# Nanobody substitutions against an Aeromonas homolog of VPDG_00122

The target is the Aeromonas homolog of phage protein VPDG_00122.

Target sequence: MAIPQVTYDLVIYRGDSKRIQMKFVNIDDQTGAEAPVDFTNLEVVLQARYQPDDLTPVFTLPWTLIGSAKNGIGYFTLNKTLSETLAAPYGTEKRASGVYDIQFWSKTDPEAAFSPVKGNWRVELDVTRKK

Starting nanobody, numbered sequentially along its chain: EVQLVESGGGVVQPGGSLRLSCAASGFAIRDPISYWYRQAAGIERELIAAISPLGSTYYVDSVKGRFTISRDNSENTMYLQMNSLRAEDTGLYYCATKGLFGGYRQTTYWGQGTLVTVSS

Computed backbone of the complex, before any changes:
């Protein structure tokens, strides 16, 4: 079974807090059957950069499980403070944008590391922002 | 250019301590998963410790309670504190990192190794 790498783009609204909920499944190469990823011994992190070859991420988000680690479901949280620090001033600068990936590391076999998700991120102004 | 340089190896008596350093350049040490391996004469390298970007640690059973992996992000350096050293700890110690390093492909980089000899 293998977890395929997918491309998914993130839109970050400045001044907003948002959960990015995901479900990860293993897919049997022969039958196409899906089974939830078991996160019991996996560490998961999202790392974002302005450029793909930047050495230091501009932000890093930890994974929070929903329910049992065996259900394959969890989320990342983009809090308001983070989204506000990423935006560039309008009118004189480009909006902040870049690339990100999500990486899994096995806590019991740390040589088994892999990235099931990658994509672009960008910041948008959310004019309907919370008070 | 990604580089890893180990230091701190030497000769120590059984029961002694050493602290190994792995200085990183070309990337931030906290971003990839980082490892310590050791290689005794005539044997393949074995993983002995790892530290994740979030700070979670792994140790092989033979070193648990005696060795501690850590890092200092301001010095861009990973460490292995080795206490209660035994003769079977003798070998070349390598640091390694595995991560995307700005791309989407996992890449492993190795240091050159530092020799630890535990003998009376």
């Amino acid at each position: 079974m293998a977890i395929p790498q997918v491309t998914y783009d993130l839109v970050i609204y400045r001044g907003d807090s948002k959960r990015i909920q995901m479900k990860f499944v293993n897919i049997d190469d022969q039958t196409g059957a899906e089974a939830p990823v078991d996160f019991t011994n996996l560490e998961v992190v999202l790392q974002a950069r302005y450029q793909p070859d930047d050495l230091t991420p501009v932000f890093t988000l930890p994974w929070t499980l929903i329910g049992s680690a065996k259900n394959g479901i969890g989320y990342f949280t983009l809090n308001k403070t983070l989204s506000e620090t990423l935006a560039a001033p309008y009118g004189t600068e480009k909006r902040a944008s870049g690339v990100y990936d999500i990486q899994f590391w096995s806590k019991t076999d740390p040589e088994a590391a892999f990235s099931p998700v990658k994509g672009n991120w960008r910041v948008e102004l959310d004019v309907t922002r919370k008070k | 250019e990604v580089q890893l340089v180990e230091s701190g190896g030497g000769v120590v008596q059984p029961g002694g301590s050493l602290r190994l350093s792995c200085a990183a350049s070309g990337f931030a040490i906290r971003d990839p998963i980082s490892y310590w391996y050791r290689q005794a004469a005539g044997i393949e390298r074995e993983l002995i410790a790892a530290i994740s970007p979030l700070g979670s640690t792994y140790y092989v059973d033979s070193v648990k309670g005696r060795f501690t992996i850590s890092r200092d992000n301001s010095e861009n350096t990973m460490y292995l504190q080795m206490n209660s050293l035994r003769a079977e700890d003798t070998g070349l110690y390598y640091c390694a990192t595995k991560g995307l390093f700005g791309g989407y492909r996992q890449t492993t980089y190795w240091g050159q190794g530092t020799l630890v000899t535990v003998s009376s």

All structures and binding outcomes here are predicted by computation, not measured.

## 1. S52Y and G99D

In the binder, CDR2 residue S52 hydrogen-bonds to target E43, while CDR3 residue G99 has no steady contact. What do S52Y and G99D do?

Computed binding goes up, and this mutant becomes the working design. Y52 lies against target E43, W105, S106, K107 and P110 and hydrogen-bonds to the S106 backbone. D99 forms a salt bridge with target R49, and binder L100 gains a backbone hydrogen bond to target Q103. Broader packing, charge pairing or both may explain the gain.

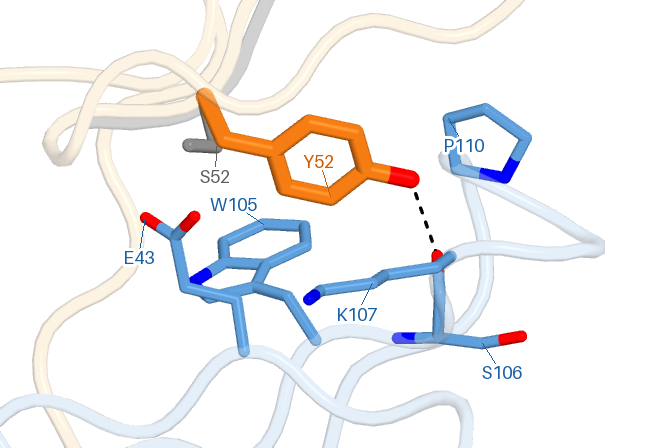
S52Y, with the old side chain gray, the new one orange, and target E43, W105, S106, K107 and P110 blue. Throughout, dashed lines are the polar contacts of just the one model drawn; the text counts only contacts that most of the models share.

## 2. Y35N and F101R

Y35 in CDR1 touches target P110 and hydrogen-bonds to its backbone, while F101 in CDR3 nestles among target R49, P52, V99, Y100 and D101. How do Y35N and F101R fare?

Computed binding goes down. N35 only grazes P110, and R101 shifts toward target D53 and L55, keeping just R49 of its former partners. Either loss of aromatic packing could be responsible.

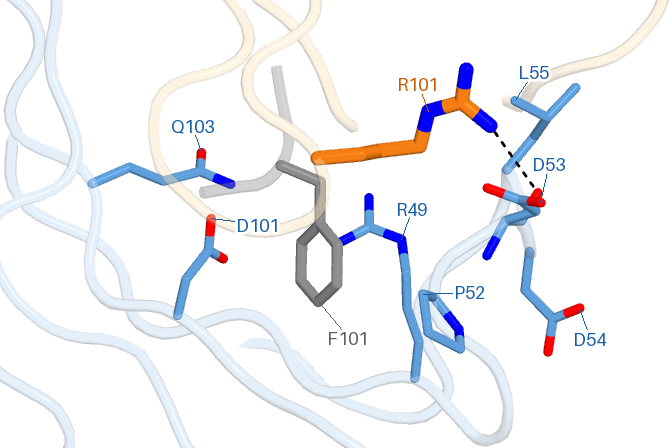
F101R near target R49, P52, D53 and L55.

## 3. G26W and A50Y

G26 in CDR1 brushes target L55, and A50 in CDR2 rests on target P110. What happens with G26W and A50Y?

Computed binding drops sharply. The mutant cannot be placed reliably on the target, so no contacts explain the result. One of the large rings may simply lack room.

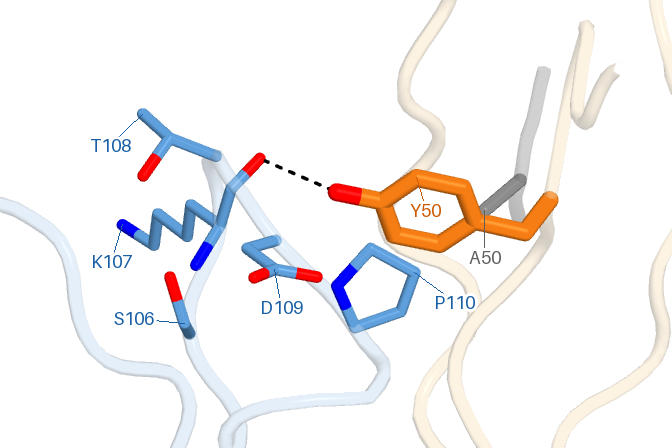
A50Y with target residues S106 through P110.

## 4. K98H and F101Q

K98 in CDR3 touches target W105 and hydrogen-bonds to the target E111 backbone, while F101 covers the patch around target V99. What follows from K98H and F101Q?

The pair sends computed binding down. H98 keeps W105 but loses the hydrogen bond, and Q101 contacts only target P52, bonding to its backbone. Histidine's shorter reach or glutamine's smaller nonpolar surface may be the cause.

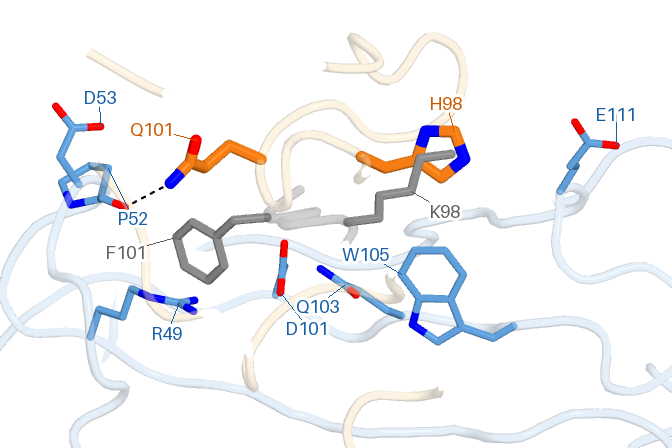
F101Q and K98H with target R49, P52, W105 and E111.

## 5. F101T

Binder F101 spans the target surface from R49 to V99. What does F101T do alone?

Computed binding falls. T101 touches and hydrogen-bonds to R49 but reaches none of the ring's other partners. This single substitution suggests that a hydrogen bond cannot replace broad packing here.

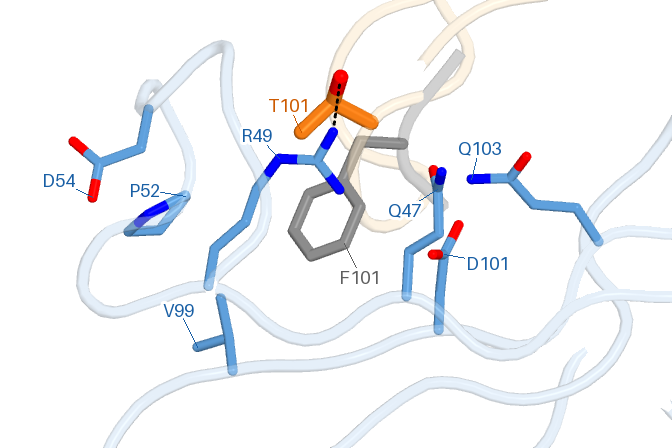
F101T among target R49, P52, V99 and D101.

## 6. I33W and S56D

I33 in CDR1 sits against target W105 and P110, and S56 in CDR2 hydrogen-bonds to target E43. What is the effect of I33W with S56D?

Computed binding goes far down. W33 retains only W105, D56 puts a negative charge beside E43, and binder D31 loses its backbone hydrogen bond to target Q47. Crowding and repulsion are both plausible.

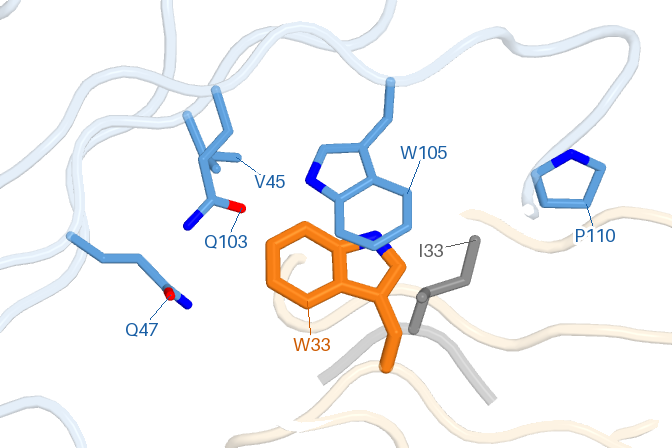
I33W near target Q47, W105 and P110.

## 7. Y58R and F101D

Y58 in CDR2 lies over target T108 and P110, and F101 occupies the patch that includes target D101. How does the design respond to Y58R and F101D?

There is a large fall in computed binding. R58 keeps only P110, and the new aspartate has no steady contact. A short acid seems poorly suited to replacing a ring beside a target acid, though Y58R may share the cost.

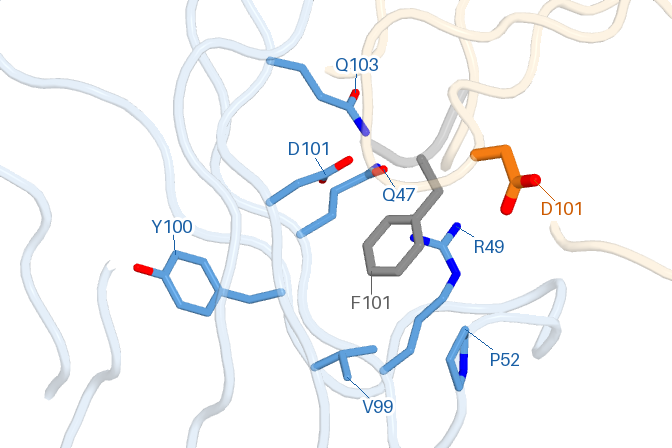
F101D with target R49, P52, V99, Y100 and D101.

## 8. G26A

Binder G26 makes only glancing contact with target L55. Does G26A matter?

Computed binding stays about level, and the working design keeps glycine. A26 also just brushes L55, so its methyl group appears to add little.

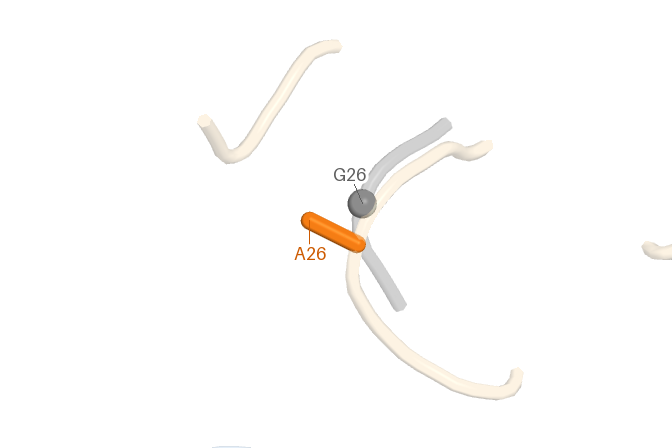
G26A, with no target residue close enough to draw.

## 9. Y52S and R105K

Binder Y52 packs around target W105 and S106. R105 in CDR3 sits near target R49, touches D53 and hydrogen-bonds to the P52 and D54 backbones. What comes of Y52S with R105K?

Together they bring computed binding down. S52 regains its bond to target E43 and touches W105 but loses the ring's wider contacts, while K105 has no steady partner. The missing tyrosine is a plausible cause, although this mutant does not isolate it.

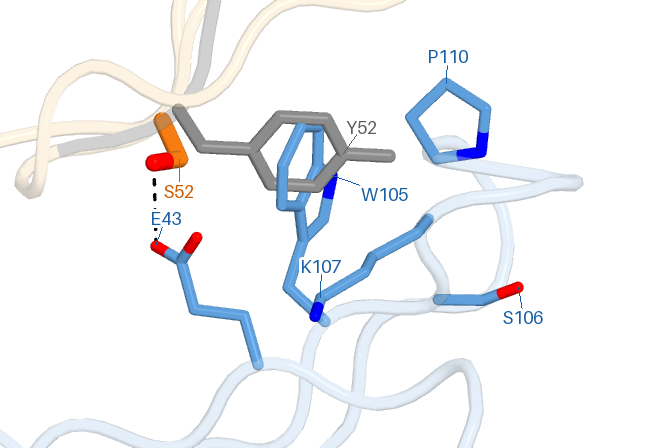
Y52S beside target E43, W105, S106, K107 and P110.

## 10. F101L and Y104D

In CDR3, F101 and Y104 both touch target P52 and V99, and Y104 also meets target K118. Where do F101L and Y104D lead?

Computed binding declines. D104 forms a salt bridge with K118, but L101 only skims target R49 and P52. The new charge pair apparently cannot offset the loss of the two rings.

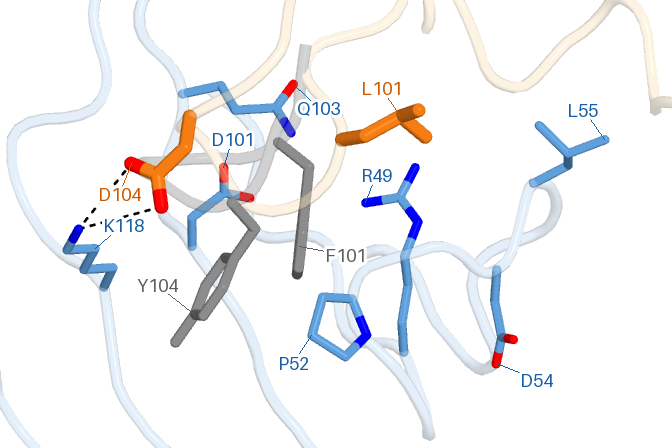
F101L and Y104D near target R49, P52 and K118.

## 11. Y58F

Binder Y58 rests on target T108 and P110. What happens when Y58F removes its hydroxyl?

Computed binding is essentially unchanged, and tyrosine stays. F58 keeps both partners, suggesting that the ring does the work.

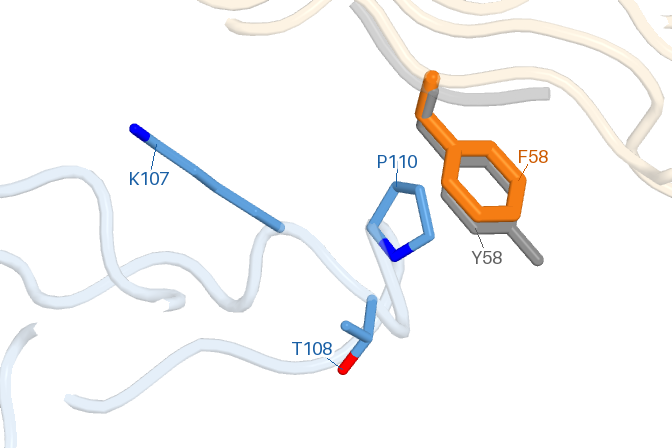
Y58F with target K107, T108 and P110.

## 12. D31Y and R105K

D31 in CDR1 touches target P57 and makes a backbone hydrogen bond to target Q47, while binder R105 bonds to the target loop around D53. What do D31Y and R105K change?

Computed binding holds about steady, and neither is kept. Y31 preserves the old contacts and adds target T56, while K105 only grazes D53. The arginine's hydrogen bonds look dispensable, unless Y31 compensates for them.

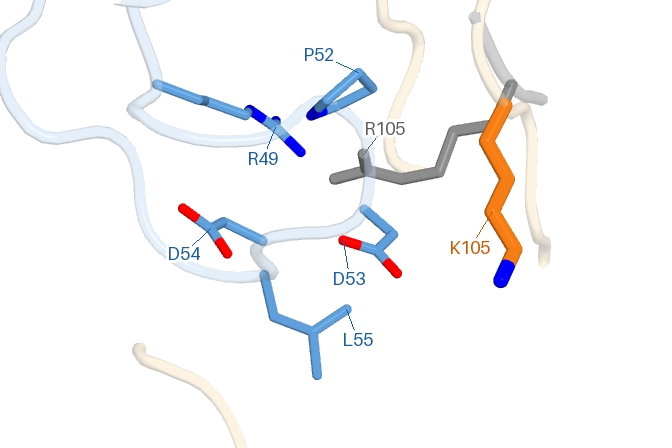
R105K near target R49, P52, D53 and D54.

## 13. I33P

Binder I33 contacts target W105 and P110. How does I33P fare?

Computed binding rises, and P33 joins the working design. Proline keeps only W105, and binder Y35 and Y37 lose their hydrogen bonds to target P110 and E111. In CDR2, however, P53 now meets W105, and the G55 backbone bonds to target E43. Proline's constrained backbone may favor a seating that brings CDR2 closer.

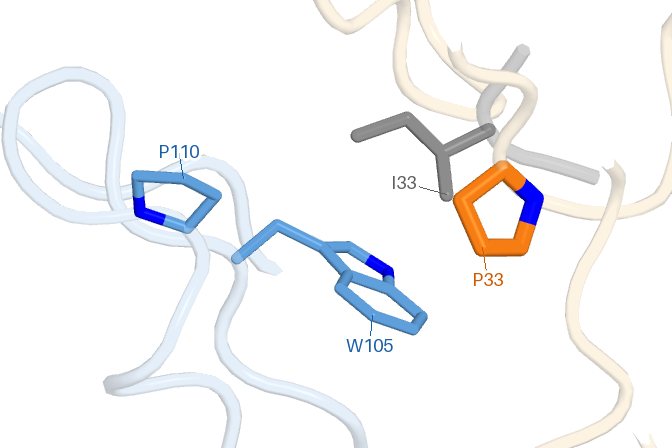
I33P beside target W105 and P110.

## 14. D99E

In the working design, D99 now only lightly touches target R49 and L55. What does the longer acid of D99E do?

It takes computed binding down. E99 leans on L55 and makes no salt bridge with R49. The extra length may misplace the charge, but the contacts offer no clear explanation.

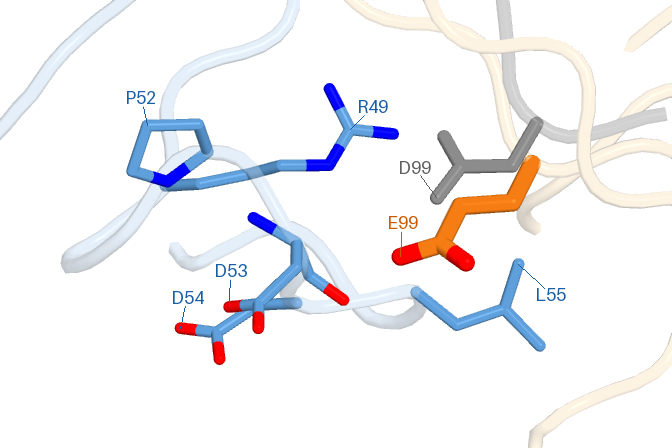
D99E with target R49, P52 and L55.

## 15. P53K and G102Y

P53 in CDR2 touches target W105, and G102 in CDR3 makes a backbone hydrogen bond to target D101. What results from P53K with G102Y?

Computed binding goes up, and both are carried forward. K53 lies along target V45 and W105, hydrogen-bonds to Q47 and Q103, and bonds through its backbone to E43, despite the nearby positive charge of target R49. Y102 keeps the backbone bond and adds packing against target V99, Y100, K118 and G119. Both seem to use previously unfilled space, and neither can be credited alone.

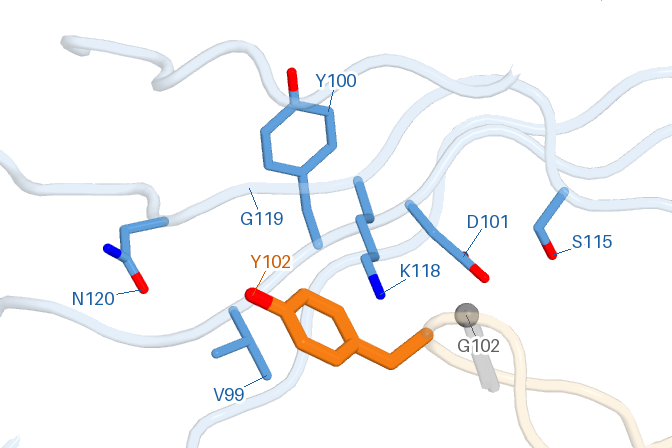
G102Y among target V99, Y100, D101, K118 and G119.

## 16. R105G

Binder R105 now just brushes target E111. Does R105G make a difference?

Computed binding hardly moves, so arginine stays. G105 has no steady contact, consistent with a position that contributes little.

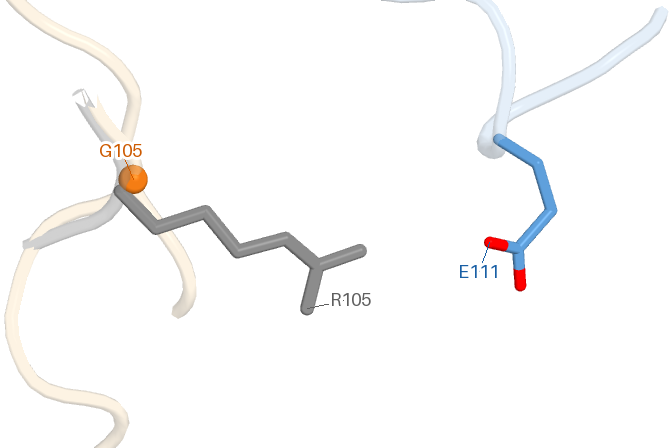
R105G near target E111.

## What this target wants from a binder

The best design carries I33P, S52Y, P53K, G99D and G102Y. Its computed binding is far above that of the start, and its interface is predicted with confidence.

Its sequence: EVQLVESGGGVVQPGGSLRLSCAASGFAIRDPPSYWYRQAAGIERELIAAIYKLGSTYYVDSVKGRFTISRDNSENTMYLQMNSLRAEDTGLYYCATKDLFYGYRQTTYWGQGTLVTVSS

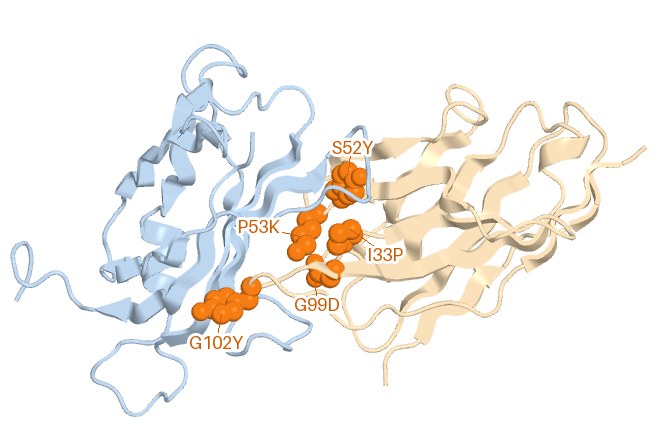
The whole final complex, with the target pale blue, the binder pale orange and side chains that differ from the start as orange spheres.

The predictions favor an interface carried mainly by CDR2 and CDR3. Around target W105, they favor a compact proline at binder position 33, tyrosine at 52 and a lysine at 53 long enough to reach target Q47 and Q103. The backbone of binder residues 53 to 56 holds target E43, and either tyrosine or phenylalanine at 58 covers target P110.

In CDR3, the favored combination is a short acid at 99 facing target R49, leucine at 100 against target W105, and aromatic rings at 101 and 102 over target V99 and Y100. Single substitutions support P33, D99 and F101, whereas the evidence for Y52, K53 and Y102 comes from pairs.

The predictions argue against replacing F101, since every mutant that does so loses computed binding, and against lengthening D99. Less certainly, because they are tested only in pairs, large rings at binder positions 33 or 50 and an acid at 56 beside target E43 are also best avoided.